The target is a YHS domain-containing protein from a Chloroflexota bacterium.

Target sequence: MEHQHQHDQAAHASNEHIDPVCGMTVVEGREAARAEHNGDTYYFCGKGCQVAFNKNPEKFLKEGPSMQM

Starting nanobody: QVQLVETGGGLVQPGGSLRLSCAASGFTVSNHEHGWARQVPGKGLEWVSYINDEDETYYQSSVKGRFTISRDNAKSTVYLQMNSLKPEDTAVYYCARLTFEDDDDGGLIPRYYWGQGTQVTVSS

Predicted starting complex, target first:
Amino acid sequence: MEHQHQHDQAAHASNEHIDPVCGMTVVEGREAARAEHNGDTYYFCGKGCQVAFNKNPEKFLKEGPSMQM
Amino acid sequence: QVQLVETGGGLVQPGGSLRLSCAASGFTVSNHEHGWARQVPGKGLEWVSYINDEDETYYQSSVKGRFTISRDNAKSTVYLQMNSLKPEDTAVYYCARLTFEDDDDGGLIPRYYWGQGTQVTVSS
């Protein structure tokens, strides 16, 4: 039993992430691609989103995903 | 010239099913990324499901296990099978194709081509 205890004091991040380019929900481990930027990991639903992100990560992080019609 | 036309919407009771179709013309659906998004009246557009160019599929948490996106390349058609429908699924559903365009700074930005939408209403 000396189990490591797990406290419910605060919510912690789920394993769901938002693709910073298209805005689609991606479950960690089921992503099409990953990228690292400034020590953070980003998850993508497609390789095109990864390529776009890597060309200008700060643009997508500042502006967020857009679904303009 | 790219065109996307959604069909298959309608009125169903809770627990029912619908299959949405998105017919594409002016291109094949292979080698492109496609999705279904929905818009609830008075709210913004949200992704429901997505299929990438390698046939990997993605779903919003609230529809996972109930909806299935698929593609038939021979028919140039993308589908959304919607099972166990709930009143909260009531929305206009839009089909999309995603491409990427060059940005002014030499980067890439996503470009979405949208259909006209099809109304789905889930009500007793």
């Amino acid at each position: 039993m000396e189990h490591q205890h797990q406290h419910d004091q605060a919510a912690h991040a789920s394993n769901e992430h938002i693709d910073p380019v298209c805005g689609m929900t991606v479950v960690e481990g089921r992503e099409a691609a990953r990228a690292e930027h400034n020590g953070d990991t980003y998850y993508f639903c497609g390789k095109g989103c990864q390529v776009a992100f890597n060309k200008n990560p700060e643009k997508f992080l500042k502006e967020g995903p857009s679904m303009q019609m | 010239q790219v065109q996307l036309v959604e069909t298959g919407g309608g009125l169903v009771q809770p627990g029912g099913s619908l299959r949405l179709s998105c017919a594409a013309s002016g291109f094949t659906v292979s080698n492109h990324e496609h999705g279904w998004a929905r818009q609830v009246p008075g709210k913004g557009l949200e992704w429901v499901s997505y299929i990438n160019d390698e046939d990997e599929t993605y779903y919003q948490s609230s529809v996972k296990g109930r909806f299935t996106i698929s593609r038939d390349n021979a028919k140039s058609t993308v589908y959304l099978q919607m099972n166990s429908l709930k009143p909260e699924d009531t929305a206009v559903y839009y089909c999309a194709r995603l491409t990427f365009e060059d940005d002014d700074d030499g980067g890439l930005i996503p470009r979405y081509y949208w259909g006209q939408g099809t109304q789905v209403t889930v009500s007793s």

All structures and effects on binding described here come from computer prediction, not from laboratory measurement.

The first mutant changes the binder's Glu54 to Ala in CDR2 (numbering runs sequentially along each chain) and is predicted to be harmless. Glutamate forms a salt bridge with the target's Lys47, whereas alanine makes no lasting contact. That charge pair seems to contribute little, and the starting design remains the baseline.

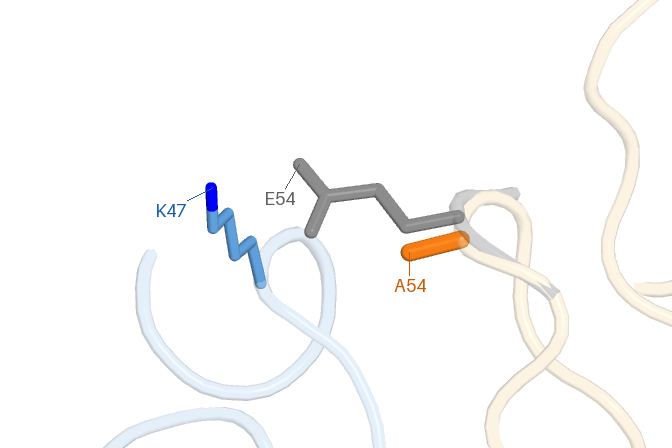
Glu54 to Ala beside the target's Lys47, with the old side chain in gray, the new one in orange and target residues in blue. Throughout, dashed lines are the polar contacts of just the one model drawn; some don't hold up in repeat predictions, and the text doesn't count them.

Tyr58 to Phe, also in CDR2, is predicted to be helpful and becomes the baseline. Tyrosine rests against the target's Met24, Val26 and Cys45 and hydrogen bonds to the backbone of its Arg30 and Ala32. Phenylalanine gives up those bonds but keeps the nonpolar contacts. Burying a hydroxyl means stripping water from it, and here the bonds may not repay that cost.

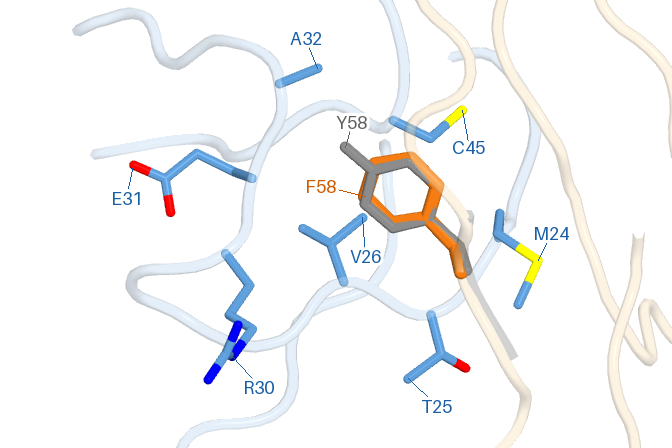
Tyr58 to Phe among the target's Met24, Val26, Arg30, Ala32 and Cys45.

Phe58 to Trp is computed to be strongly unfavorable. The larger ring leaves the target's Met24, Val26 and Cys45 and lies against Thr25 instead. The binder's Tyr112 gains a hydrogen bond to the backbone of target Cys22, but framework Trp47 loses its own bond there, along with its contact with target Gly23. Tryptophan appears too bulky to sit where phenylalanine does.

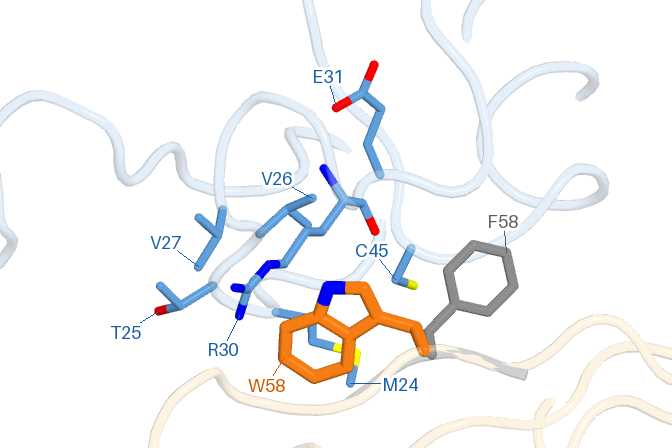
Phe58 to Trp near the target's Met24, Thr25, Val26 and Cys45, with the old binder laid onto the new pose.

In CDR3, Gly107 to Asp is predicted to be neutral. Glycine only grazes the target's Lys55, while aspartate hydrogen bonds to target Asn56 and sits against both Asn56 and Lys59. Target Lys55 gains a salt bridge with the binder's Asp102 but loses contact with the binder's Leu108. The gains and losses may cancel, and the baseline keeps glycine.

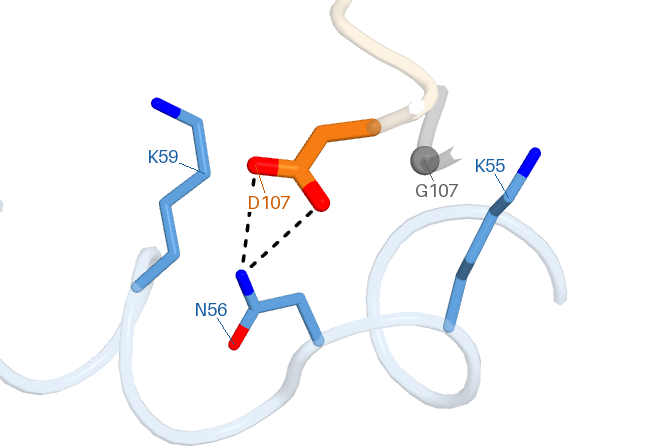
Gly107 to Asp with the target's Lys55, Asn56 and Lys59.

Next door, Leu108 to Trp is predicted to be harmful. Leucine lies against Ala52 and Lys55 on a target helix, and tryptophan keeps both while also reaching Val51. The contacts do not explain the setback, but they show that touching more of the target is not automatically an improvement.

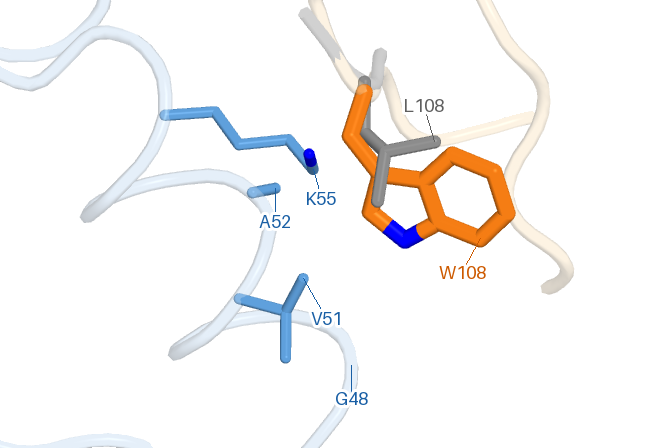
Leu108 to Trp beside the target's Gly48, Val51, Ala52 and Lys55.

Combining Glu54 to Asp with Gly107 to Asp is computed to be neutral, so neither is kept. Glu54 has no stable partner in the current baseline, and Asp54 restores the salt bridge to target Lys47. Asp107 again meets the target's Asn56 and Lys59. Target Lys55 trades its contact with the binder's Leu108 for a salt bridge to Asp102 and a hydrogen bond to the Gly106 backbone. These added polar contacts may be worth little because water competes for them.

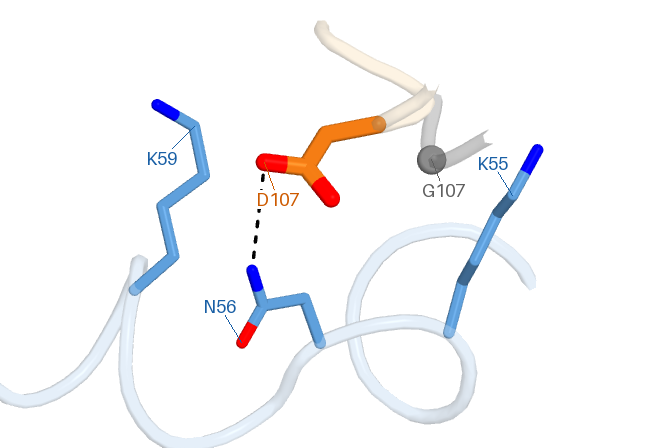
Gly107 to Asp in the double mutant, with the target's Lys55, Asn56 and Lys59.

Pro110 to Leu in CDR3 is predicted to be very harmful. Proline nestles against the target's Val21 and Phe60, and with leucine the binder can no longer be placed reliably on the target. Proline's ring restricts the backbone, so it may hold the loop in shape as well as supply a compact nonpolar surface.

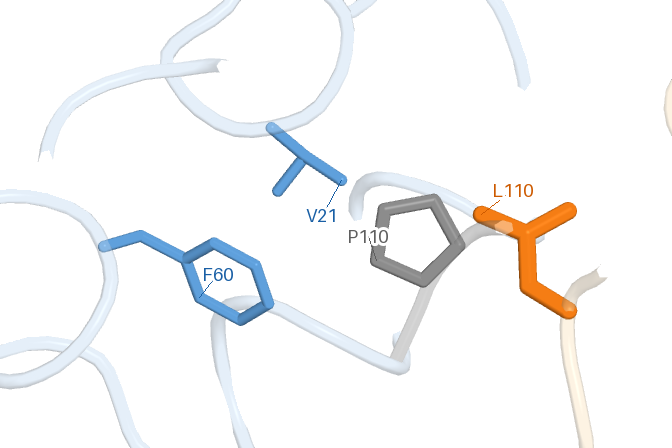
Pro110 to Leu, laid onto the earlier design's pose, beside the target's Val21 and Phe60.

Back in CDR2, Phe58 to Leu is computed to be strongly unfavorable. Leucine still reaches the target's Met24, Val26 and Cys45, but the binder's Trp47 loses contact with target Gly23, and the binder's Lys64 ends up near target Arg30, another positive charge. Being hydrophobic seems insufficient here, and a flat ring may seat the surrounding interface better.

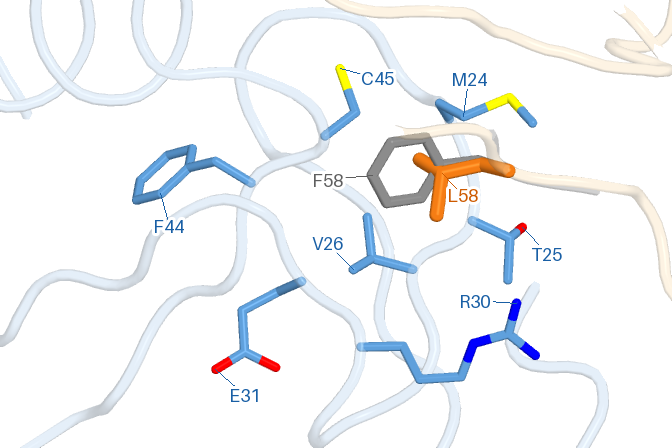
Phe58 to Leu among the target's Met24, Val26, Arg30 and Cys45.

The CDR3 mutation Ile109 to Val is predicted to be harmless. Both side chains merely brush the target's Lys59, so trimming one carbon changes little at the interface. The baseline retains isoleucine.

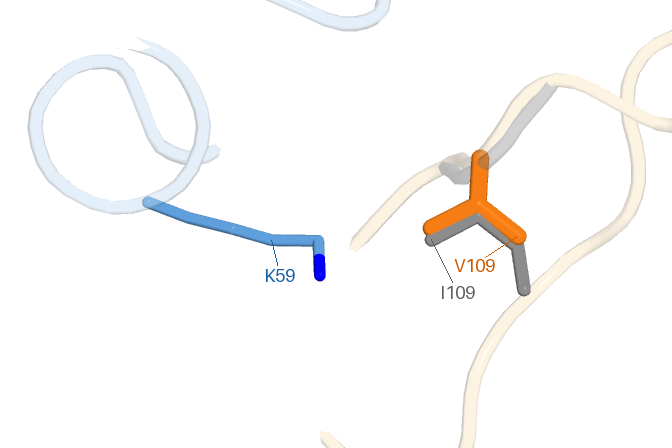
Ile109 to Val near the target's Lys59.

Asp105 to Thr, in the same loop, is computed to be neutral and is not adopted. Either residue makes only glancing contact with target Asn56, which suggests that the negative charge here is dispensable.

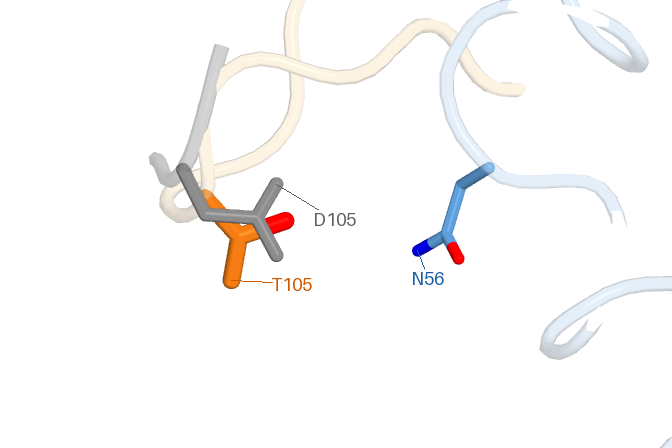
Asp105 to Thr near the target's Asn56.

Over in CDR1, Thr28 to Asn is predicted to be harmless. Neither residue has a persistent contact with the target, as fits a polar swap away from the interface, and the baseline is unchanged.

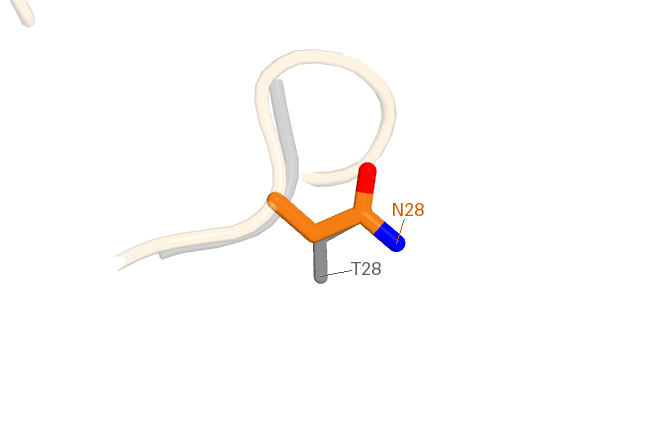
Thr28 to Asn, with no target residue close enough to be drawn.

A mutant pairing Asn52 to Tyr with Pro110 to Thr is predicted to be very harmful. In the baseline, Asn52 of CDR2 hydrogen bonds to the backbone of target Cys45, and Pro110 touches the target's Val21 and Phe60. The mutant yields no dependable model of the complex. Losing proline is a plausible cause, given the leucine result, but the two mutations cannot be separated here.

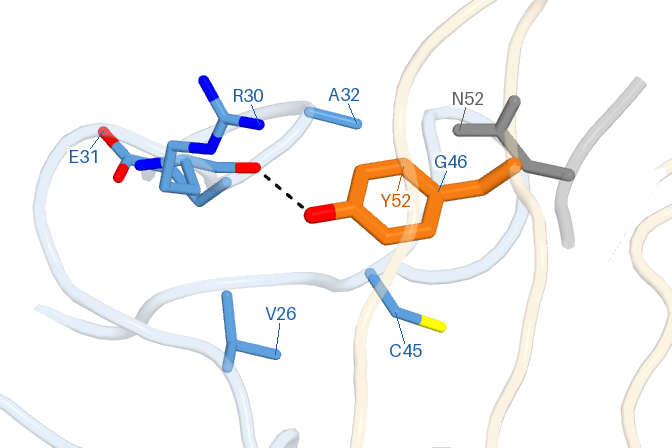
Asn52 to Tyr near the target's Val26, Arg30, Ala32, Cys45 and Gly46.

Together, Glu33 to Ser in CDR1 and Asp103 to Trp in CDR3 are computed to be neutral. Glu33 skims the target from Cys45 to Gly48, and serine loses that light touch. Tryptophan, like Asp103 in this baseline, only grazes target Lys59, while the binder's Asp105 gains a hydrogen bond to target Asn56. Neither mutation is carried forward.

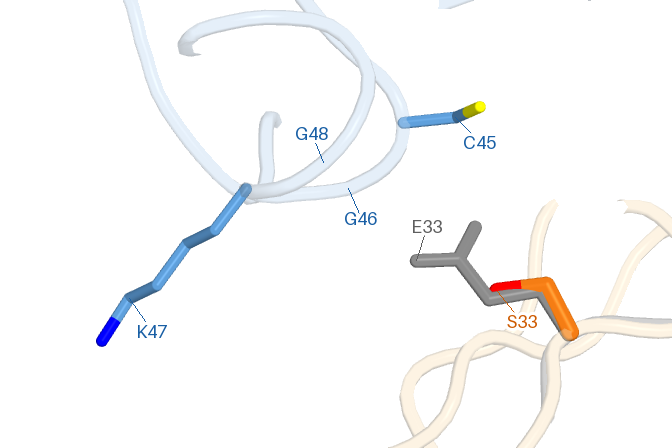
Glu33 to Ser beside the target's Cys45, Gly46, Lys47 and Gly48.

Phe58 to Val is computed to be strongly unfavorable, leaving no trustworthy placement of the binder. Short, branched valine probably cannot cover the target's Met24, Val26 and Cys45 as phenylalanine does. With tyrosine workable and both leucine and tryptophan far worse, the position appears to prefer a single aromatic ring.

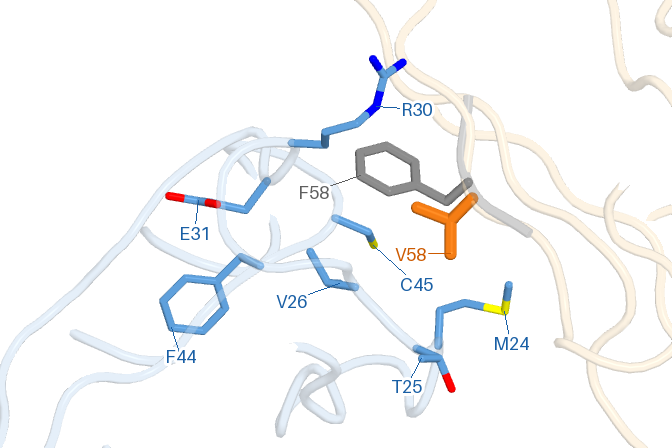
Phe58 to Val among the target's Met24, Val26, Phe44 and Cys45.

Glu33 to Asp is predicted to be helpful and joins Phe58 in the baseline. Where glutamate skims the target from Cys45 to Gly48, the shorter aspartate brushes only Gly46, and the binder's Phe100 gains contact with target Val21. A shorter acid may let the neighboring CDR3 settle better. Serine is short too and brings no gain, but it lacks the charge and comes with a second mutation.

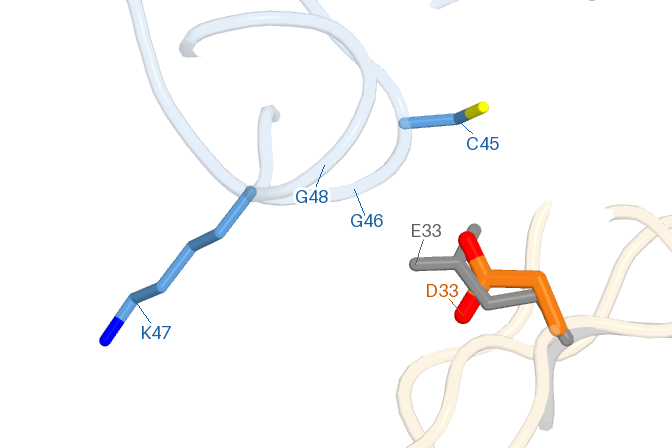
Glu33 to Asp beside the target's Cys45, Gly46, Lys47 and Gly48.

On this baseline, Pro110 to Trp is predicted to be very harmful. Tryptophan abandons the target's Val21 and Phe60 for Gly48, and the binder shifts. New contacts appear, including a salt bridge from binder Glu56 to target Arg30, but the binder's Trp47, Glu56 and Phe100 lose their respective contacts with target Gly23, Ala32 and Val21. Again, proline's compact, rigid shape seems hard to replace.

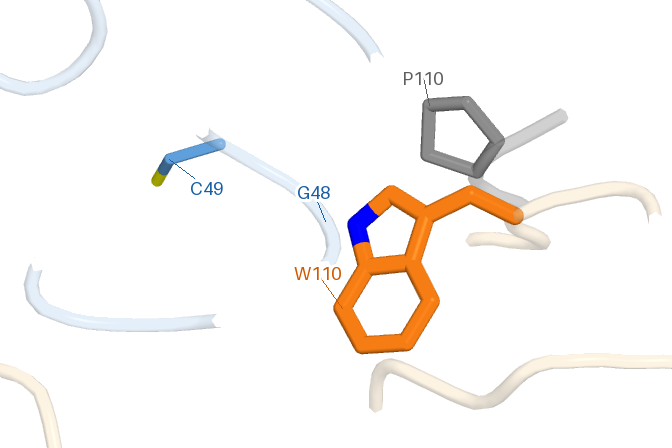
Pro110 to Trp near the target's Gly48 and Cys49, with the old binder laid onto the new pose.

Gly107 to Asp, now with Asp33 present, is computed to be neutral and is set aside. As before, a light touch on target Lys55 gives way to a hydrogen bond with Asn56 and contact with Asn56 and Lys59. The binder's Leu108 again pulls away from target Lys55, which may offset the gain.

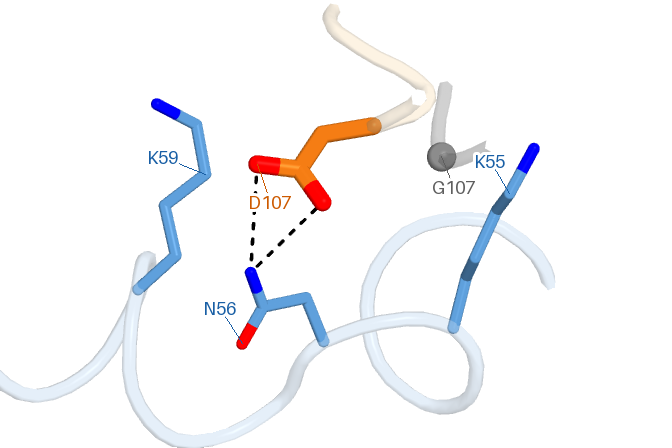
Gly107 to Asp in the Asp33 background, with the target's Lys55, Asn56 and Lys59.

Leu98 to Thr together with Gly107 to Asp, both in CDR3, is computed to be favorable and becomes the baseline. Leu98 lightly touches the target's Cys22 and Cys49, while threonine has no regular partner. Asp107 makes its usual contacts with target Asn56 and Lys59, this time without costing the binder's Leu108 its hold on target Lys55. The binder's Ile109 takes over target Phe60 from Pro110, and its Phe100 loses target Val21. Since Asp107 alone is neutral, Thr98 appears to matter, perhaps by reshaping the loop, but whether it would help alone is untested.

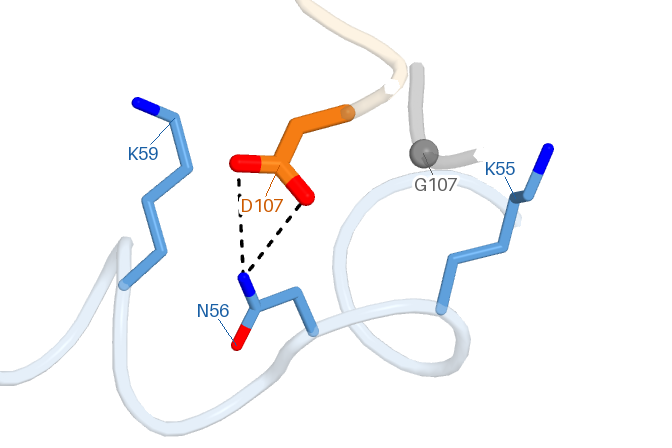
Gly107 to Asp in the mutant also carrying Thr98, with the target's Lys55, Asn56 and Lys59.

This is the best design overall, carrying Glu33 to Asp, Tyr58 to Phe, Leu98 to Thr and Gly107 to Asp. It is computed to be far more favorable than the start, and its interface is predicted with confidence.

Final nanobody: QVQLVETGGGLVQPGGSLRLSCAASGFTVSNHDHGWARQVPGKGLEWVSYINDEDETFYQSSVKGRFTISRDNAKSTVYLQMNSLKPEDTAVYYCARTTFEDDDDGDLIPRYYWGQGTQVTVSS

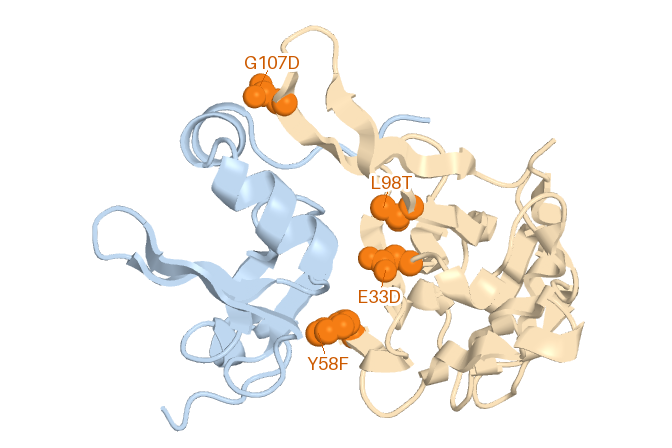
The whole final complex, with the target in pale blue, the binder in pale orange and side chains that differ from the start as orange spheres.

Against this target, the predictions favor nonpolar side chains of the right shape. The clearest preferences are phenylalanine at binder position 58, over the target's Met24, Val26 and Cys45, and proline at 110, against target Val21. Along the target helix bearing Ala52, binder position 108 does better with leucine than tryptophan. At the margins, the predictions favor aspartate at 33, and threonine at 98 paired with aspartate at 107.

Other binder residues carry much of the modelled interface, though no mutant tests them. Trp47 and Tyr50 cover target Met24, and Phe100 lies on target Gly48, Cys49 and Ala52. Leu45, Tyr94, Tyr112 and Trp114 form a largely aromatic bed for the target's Met67 and Met69.

The predictions argue against replacing the binder's Pro110, or putting an aliphatic side chain or a double ring at position 58. They also offer little reward for simply adding salt bridges and hydrogen bonds around the target's Lys47, Lys55 and Asn56.